# Side-chain replacements in a minibinder against bacterial peptide deformylase

The target is bacterial peptide deformylase.

Target sequence: MKILTYPNPILDKKAQNIKNPLDLEIQKLIPGMLATMRKNNGMGLAAPQIGKSIRLCVIEHQGETYVLINPKITSHSNIKLKNEEGCLSFPGKFIPVERFETVQVRYLDEKGKKCKIKAQNLLARAFQHEIDHLDGIVFINR

Starting binder sequence: SKKERSELSRRTVRELRKVLGKFLRKLIRQARRGELPDPEIGRKMIRAFRRILRLLKQGASKEEIREVLRKLAENGGSQFKIQILFFIVDQ

The predicted pose of the binder on its target:
């Protein structure tokens, strides 16, 4: 799939909630997004980056694949870490960004199952980065 | 001071060498087999990672390592691998 680059206006928009995770359109999109993320050597990909303004993102970290439908950060650490971040929608750009060290995230997986995870460090950073995309927030504005 | 904040710990150097070694072995194997998805980018990544290993041996600063990574990113290097290496450097 084609990855849209900034300043494409879809990247500044708040994405819509997904009503039915098992909808055929959603189920078809998930494998395409995973393949696109992997082909482009990304750690994560949000649906707005491929032209769909919906609350779906995917993350791969340490061999684990996360499919996140309607994700929400429900709590976070007070401590923030400053590290360089890149984004597939900003080719060649890495800049320092402050993120919470730890986050708790609630989401639906690809089967529509309710999931809850406490993530830290690089995985927490990835969750925050991808959820920002769903809110129309790009990392250069953080 | 800037100098005190710029030094890599011995633990960070060991972790960088370990991860760079894994990345290099795979990239070199792919290059020998003609399996690199983009041979020009693959060769740039091999050169950059070897450059970082030399800099680590020389006691280079965090910023010297970051500059190699930034240039590799500008030249189309893998964002996944570059993100991992930045995270290790900044710990």
């Amino acid at each position: 799939m084609k990855i849209l680059t900034y300043p494409n206006p879809i990247l500044d928009k708040k994405a819509q909630n997904i009503k039915n995770p098992l909808d055929l359109e959603i189920q078809k999109l998930i494998p395409g997004m995973l393949a696109t993320m992997r082909k482009n050597n990304g750690m994560g990909l949000a649906a707005p980056q491929i032209g769909k303004s919906i609350r779906l993102c995917v993350i791969e970290h340490q061999g684990e694949t996360y499919v996140l439908i309607n994700p929400k950060i429900t709590s976070h650490s007070n401590i923030k870490l400053k590290n360089e971040e890149g984004c597939l929608s900003f080719p060649g750009k890495f800049i320092p960004v402050e993120r919470f060290e730890t986050v708790q995230v609630r989401y639906l997986d690809e089967k529509g199952k309710k999931c809850k995870i406490k993530a830290q460090n690089l995985l927490a950073r990835a969750f925050q980065h991808e959820i920002d995309h769903l809110d129309g927030i790009v990392f250069i504005n953080r | 001071s800037k100098k005190e904040r710029s030094e890599l710990s011995r633990r960070t150097v060991r972790e960088l060498r370990k991860v760079l070694g894994k990345f290099l072995r795979k990239l070199i194997r792919q290059a020998r087999r003609g399996e690199l998805p983009d041979p020009e980018i693959g060769r740039k990544m091999i050169r950059a990672f070897r450059r970082i290993l030399r800099l680590l041996k020389q006691g280079a600063s965090k910023e010297e390592i970051r500059e190699v990574l930034r240039k590799l990113a500008e030249n189309g290097g893998s964002q996944f691998k570059i993100q991992i290496l930045f995270f290790i450097v900044d710990q």

Nothing here rests on measurement: every structure and every outcome is a computed prediction.

## Trial 1: R70→H

The starting binder is the first parent sequence, the best design so far against which a variant is judged. Its R70, in helix 3, forms a salt bridge with target E84 and is replaced by histidine. Taken alone, the R70→H variant is predicted to bind far more tightly than the parent sequence.

H70 gives up the salt bridge and rests against target F94. A flat imidazole ring probably gains more from this aromatic neighbor than a flexible arginine gains from an ion pair in competition with water. The replacement is carried forward.

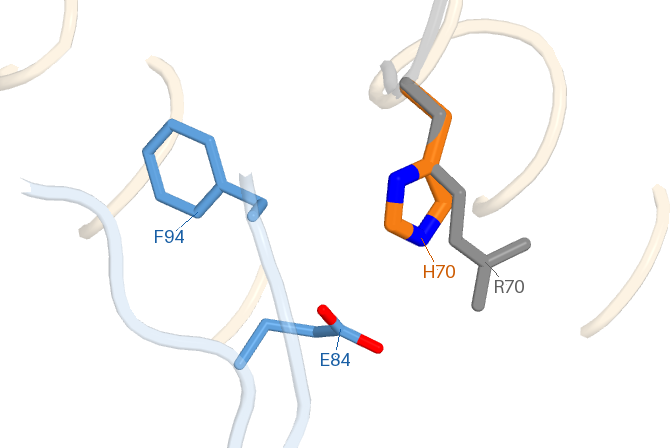
R70→H near target E84 and F94, with the old side chain in gray, the new one in orange and target residues in blue. Only one of the repeated predictions is pictured each time, with dashes for its possible hydrogen bonds; the text follows the consensus of the predictions, so the two can differ.

## Trial 2: F80→P

Binder F80, near the beginning of helix 4, lies against target M43 and shares a main-chain hydrogen bond with target N41. Assuming the binder acquires F80→P, the modelled complex is far less stable.

P80 touches target N41, G42 and M43, but the hydrogen bond is gone. Proline has no amide hydrogen to donate and restricts the backbone, either of which could explain the lost bond. The parent sequence keeps F80.

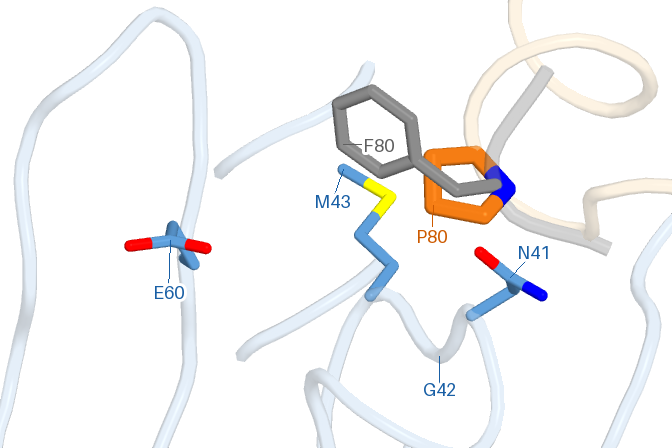
F80→P beside target N41, G42, M43 and E60.

## Trial 3: F87→Y

Binder F87, further along helix 4, contacts target N83, N121 and L122, and tyrosine adds a hydroxyl to its ring. In this binder, F87→Y does not appreciably alter predicted binding.

Y87 retains target N121 and L122 but loses N83. The ring common to both residues seems to do the useful work, and the hydroxyl finds no steady hydrogen bond across the interface. The replacement is not adopted.

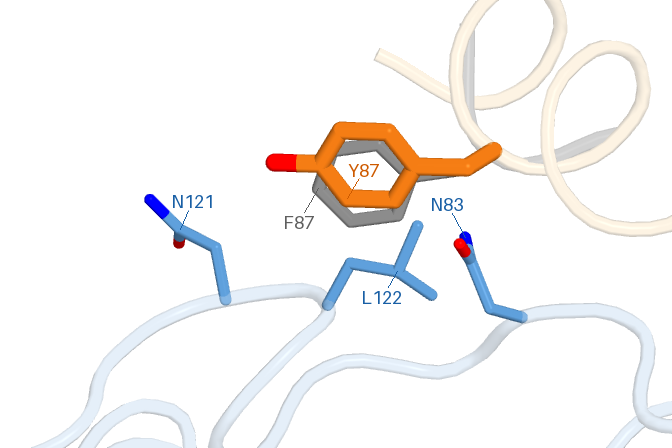
F87→Y among target N83, N121 and L122.

## Trial 4: Q79→I

In helix 4, binder Q79 hydrogen-bonds to the backbone of target C87 and lies against C87, L88 and F94. The sequence containing Q79→I is computed to bind about as tightly as the parent sequence.

I79 keeps target L88 and F94 but leaves C87, and binder A73 loses its contact with target G92. Hydrophobic packing may compensate for the missing hydrogen bond. Q79 stays.

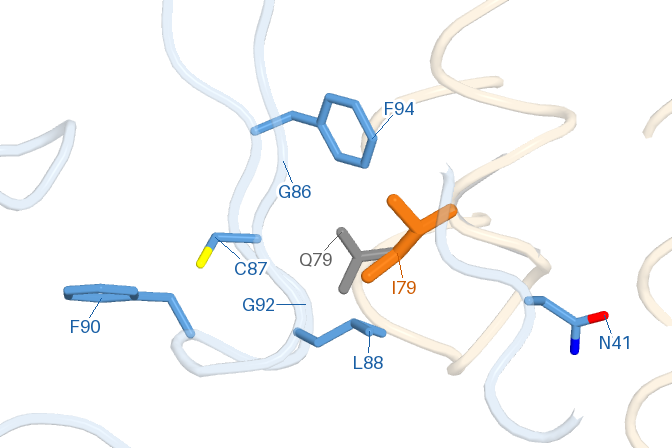
Q79→I with nearby target residues, including C87, L88, G92 and F94.

## Trial 5: K2→M, E74→N and I82→V

Binder K2, in a loop, sits near the like charge of target K82. Binder E74, in helix 3, only grazes target G92, while I82, in helix 4, rests on target F94. Summary for these replacements together: a large predicted setback.

The variant cannot be placed on the target with confidence, so its contacts are unknown. Shortening I82 could loosen the packing around target F94, but its effect cannot be separated from the other two. None is retained.

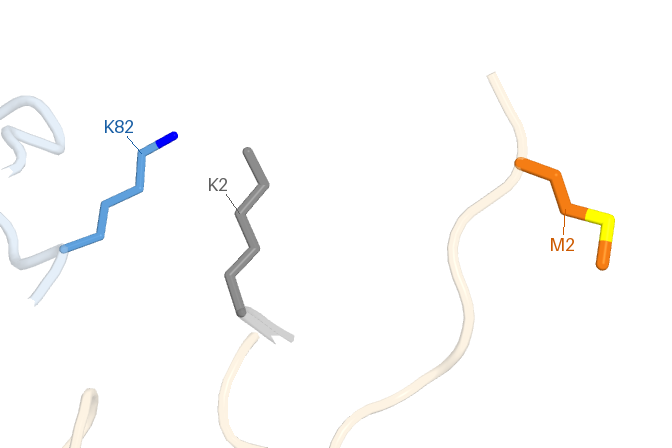
K2→M near target K82, with the variant superimposed on the pose of the parent sequence.

## Trial 6: F80→R

Arginine replaces binder F80, which has a main-chain hydrogen bond to target N41 and a nonpolar contact with M43. For the F80→R variant, binding to the target is expected to improve.

R80 preserves the bond to target N41. It also lies along target G42 and E60, hydrogen-bonds to the backbone of both and forms a salt bridge with E60. The gain probably comes from a long, positively charged side chain reaching polar partners that a phenyl ring cannot satisfy. R80 joins H70 in the parent sequence.

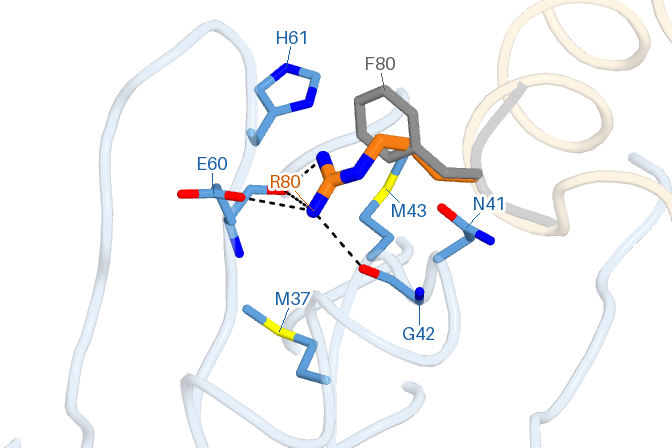
F80→R with surrounding target residues, including N41, G42, M43 and E60.

## Trial 7: H70→V

Binder H70, which leans on target F94 from helix 3, is exchanged for the small, branched valine. Taken alone, the H70→V variant is predicted to bind less tightly than the parent sequence.

V70 makes no lasting contact with the target. Binder Q79 also loses its packing against target C87, and binder I84 against target M43. Valine is apparently too short to reach target F94, so hydrophobicity alone does not suffice. H70 remains.

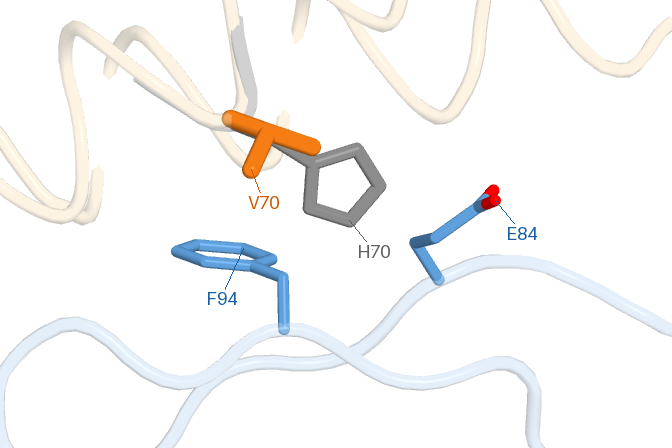
V70 in place of H70 on the binder, near target E84 and F94.

## Trial 8: M45→E

Binder M45 belongs to helix 2 and has no persistent contact with the target. Assuming the binder acquires M45→E, the complex is expected to be about as stable as before.

E45 likewise finds no partner on the target, which probably explains why the new charge matters little. The contact of binder I84 with target M43 lapses without evident cost. The parent sequence is unchanged.

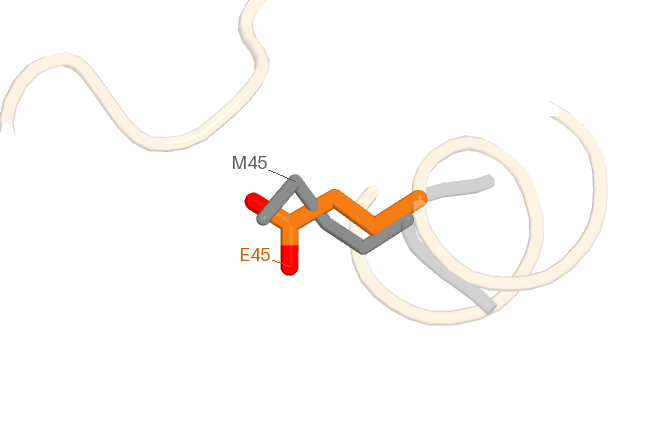
M45→E, with no target residue close enough to be drawn.

## Trial 9: E7→R

This replacement reverses the charge of binder E7, a loop residue that does not steadily engage the target. In this binder, E7→R leaves computed binding essentially unaltered.

R7 does not engage the target either, and the loss of packing between binder Q79 and target C87 appears harmless. A charge with no partner across the interface presumably has little to offer. The variant is set aside.

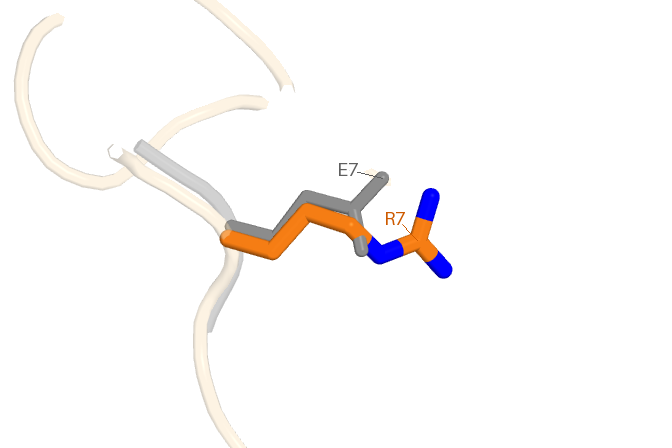
E7→R, with no target residue within drawing range.

## Trial 10: H70→F, R80→Y and I82→W

Binder H70 and I82 both touch target F94, while binder R80 bonds to target N41, G42 and E60. The sequence containing H70→F, R80→Y and I82→W is predicted to bind far more loosely.

No reliable arrangement of the complex emerges. Tyrosine cannot reproduce the salt bridge to target E60, and tryptophan may crowd target F94, but neither explanation is tested separately. The trial therefore says little about F70 itself. All three replacements are dropped.

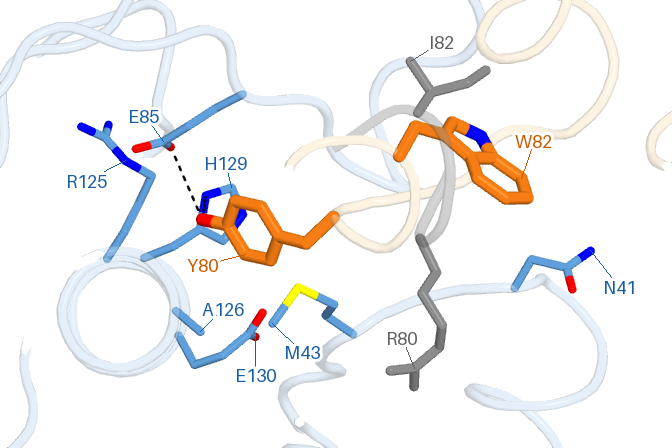
R80→Y and I82→W with target residues including N41, M43, E85, R125 and H129.

## Trial 11: N75→E

Binder N75 lies in helix 3 without a regular partner on the target, and glutamate gives the position a negative charge. Summary for N75→E: a neutral change in predicted binding.

E75 also stays out of steady contact, the likely reason for its small effect. Binder I84 again parts from target M43 with no clear penalty. The parent sequence stands.

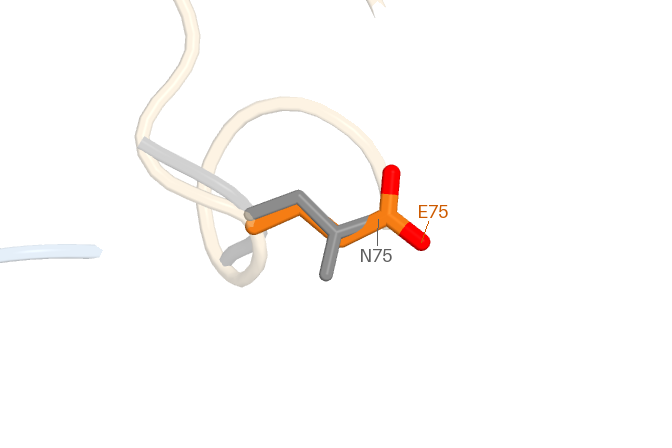
N75→E, with no target residue near enough to appear.

## Trial 12: I82→Y, Q83→M and D90→R

All three positions belong to binder helix 4. I82 rests on target F94; Q83 hydrogen-bonds to the backbone of target E84 and G86 and touches M43, F94 and L122; D90 only brushes target N83 and E84. For this variant, predicted binding deteriorates sharply.

Its placement on the target is too uncertain to assign contacts. A bulky tyrosine might fit poorly where isoleucine sat, and methionine lacks glutamine's hydrogen-bonding amide, but no single replacement can be blamed. None is carried forward.

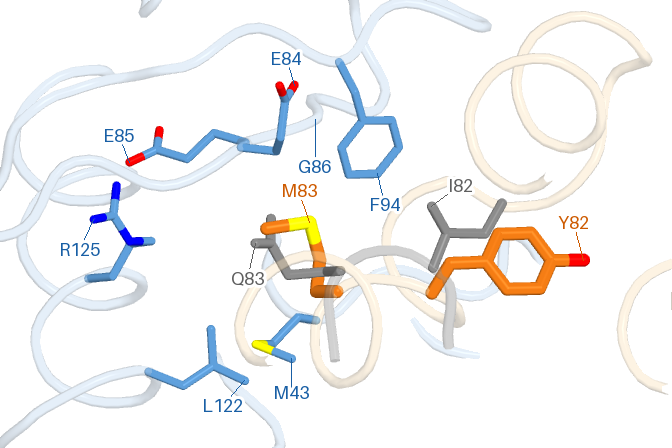
Q83→M and I82→Y, overlaid on the pose of the parent sequence, near target residues including E84, G86, F94 and L122.

## Trial 13: E7→R, R66→K and N75→E

Binder R66, in helix 3, lies against target E84 and forms a salt bridge with it, whereas binder E7 and N75 have no steady target contacts. Taken together, E7→R, R66→K and N75→E are predicted to give tighter binding than the parent sequence.

K66 keeps both interactions with target E84, and R7 and E75 remain without target partners. Elsewhere, binder F87 gains a contact with target L81, and binder D90 a hydrogen bond to target N83.

Since E7→R and N75→E are each neutral alone, the benefit may come from R66→K or from the combination. The contacts at the replaced positions do not explain it, though a small shift in the seating of helix 4 might. All three enter the parent sequence.

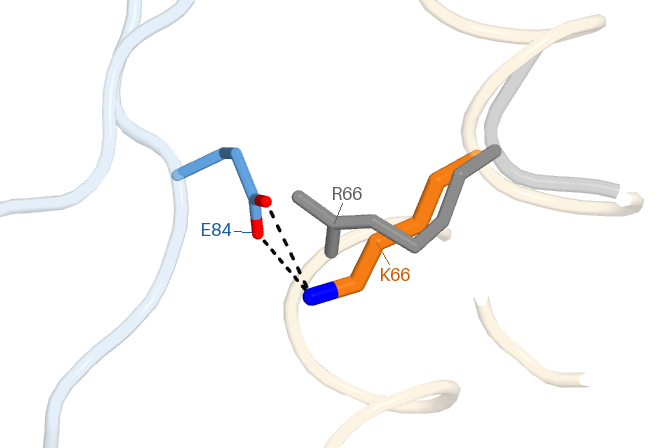
R66→K beside target E84.

## Trial 14: D90→N

Binder D90, at the end of helix 4, now hydrogen-bonds to target N83 but sits near the negative charge of target E84. Assuming the binder acquires D90→N, the modelled complex is about as stable as before.

N90 hydrogen-bonds to both residues and packs against target N83, and binder Q83 gains target M43. Binder F87, however, loses target L81 and N83, which may offset the relief of charge repulsion. D90 is kept.

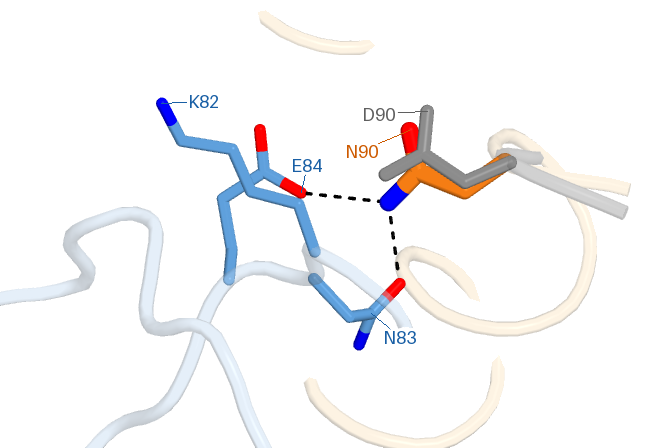
D90→N next to target K82, N83 and E84.

## Trial 15: R80→K

Lysine replaces binder R80, which pairs with the charge of target E60 and hydrogen-bonds to the backbone of N41, G42 and E60. In this binder, R80→K makes little difference to predicted binding.

K80 keeps the salt bridge and the main-chain bond to target N41, and touches target G42 and M43. The hydrogen bonds to the G42 and E60 backbone disappear, as does the contact of binder F87 with target L81. Charge and reach thus seem more important than arginine's additional bonds. R80 stays.

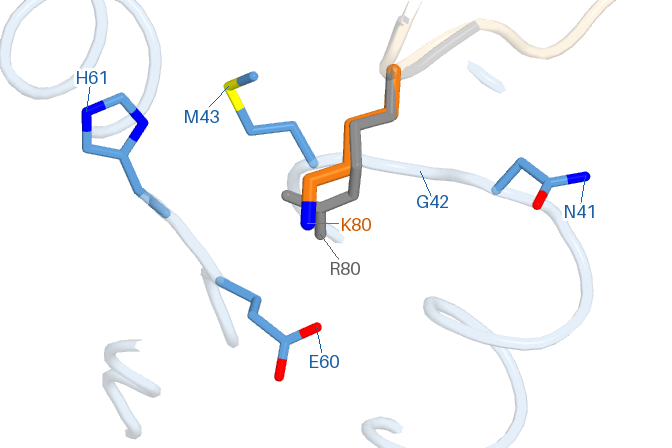
R80→K among target N41, G42, M43, E60 and H61.

## Trial 16: A73→L, Q79→N and I82→K

These three binder residues all touch target F94. A73, in helix 3, also meets target G92, while Q79 contacts target L88 and hydrogen-bonds to the backbone of C87. The sequence containing A73→L, Q79→N and I82→K is computed to bind much more loosely.

Each new residue still reaches target F94, but their links to C87, L88 and G92 vanish. Binder K66 no longer packs against target E84, nor F87 against target L81, and D90 loses its bond to target N83. Added bulk at 73, shorter reach at 79 or a charge at 82 could each unseat the binder. The parent sequence is retained.

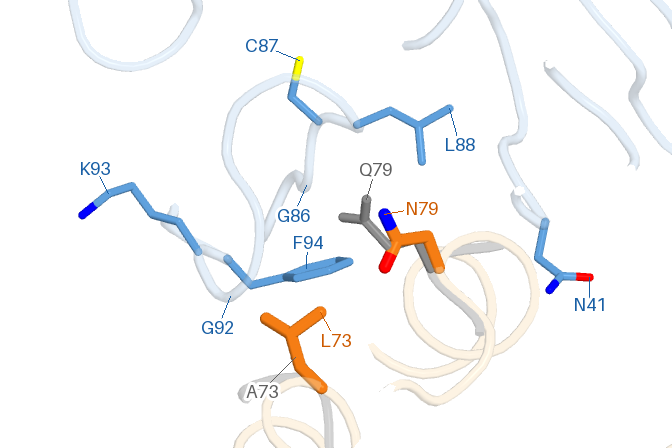
Q79→N and A73→L with target residues including C87, L88, G92 and F94.

## Trial 17: Q83→A

Binder Q83 hydrogen-bonds to the backbone of target E84 and G86 and lies against F94 and L122. For the Q83→A variant, predicted binding persists almost unchanged.

A83 keeps only the contact with target F94. The glutamine's hydrogen bonds may barely repay the cost of removing water from its amide and holding it still, although the contacts alone do not settle this. Q83 remains.

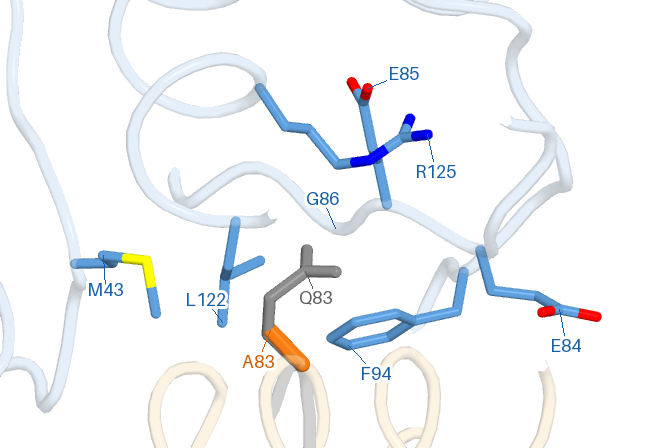
Q83→A near target residues including E84, G86, F94 and L122.

## Trial 18: D90→T

Threonine replaces binder D90, which is hydrogen-bonded to target N83 and close to the like-charged target E84. Taken alone, the D90→T variant is expected to bind about as tightly as the parent sequence.

T90 hydrogen-bonds to both residues and rests on target N83. Binder Q83 gains target M43, while binder F87 loses target L81. As with asparagine, gains and losses appear to balance, and the replacement is not taken up.

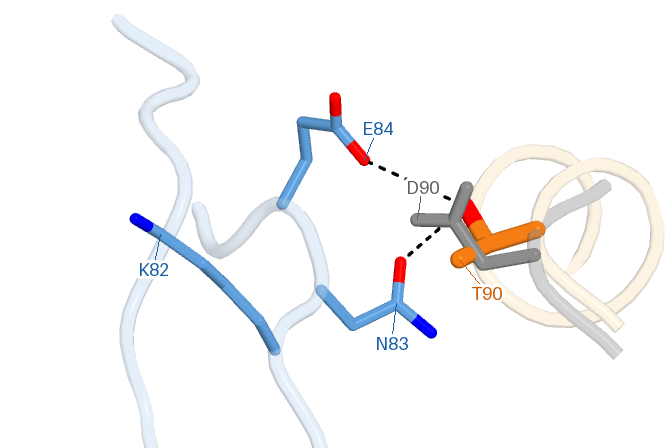
D90→T next to target K82, N83 and E84.

## What the target asks of a binder

The best design overall comes from trial 13. It carries E7→R, R66→K, R70→H, N75→E and F80→R, has a confidently modelled interface and is predicted to bind far better than the starting binder.

Final binder sequence: SKKERSRLSRRTVRELRKVLGKFLRKLIRQARRGELPDPEIGRKMIRAFRRILRLLKQGASKEEIKEVLHKLAEEGGSQRKIQILFFIVDQ

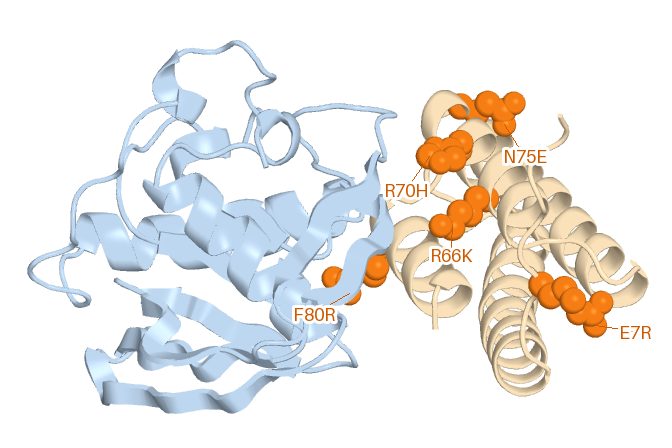
The whole final complex, with the target in pale blue, the binder in pale orange and the side chains that differ from the start as orange spheres.

The predictions favor an interface built from binder helices 3 and 4, with H70, A73, Q79, I82, Q83 and F86 gathered around target F94. At binder position 70 they prefer histidine, whose ring reaches F94, to arginine or valine. At position 80 they favor a long, positive side chain, arginine or lysine, that pairs with target E60 while the main chain bonds to target N41. Lysine at 66 supplies a salt bridge to target E84, and either phenylalanine or tyrosine at 87 covers target N121 and L122.

Several side-chain hydrogen bonds appear individually dispensable or exchangeable: the modelled binder tolerates isoleucine at 79, alanine at 83, and asparagine or threonine at 90. Single charge changes at 7, 45 and 75 matter little.

The predictions disfavor proline at binder position 80 and the short valine at 70. Every combination that alters I82 also fares far worse. Because that position is never changed alone, keeping its isoleucine against target F94 is a prudent choice, though not an established requirement.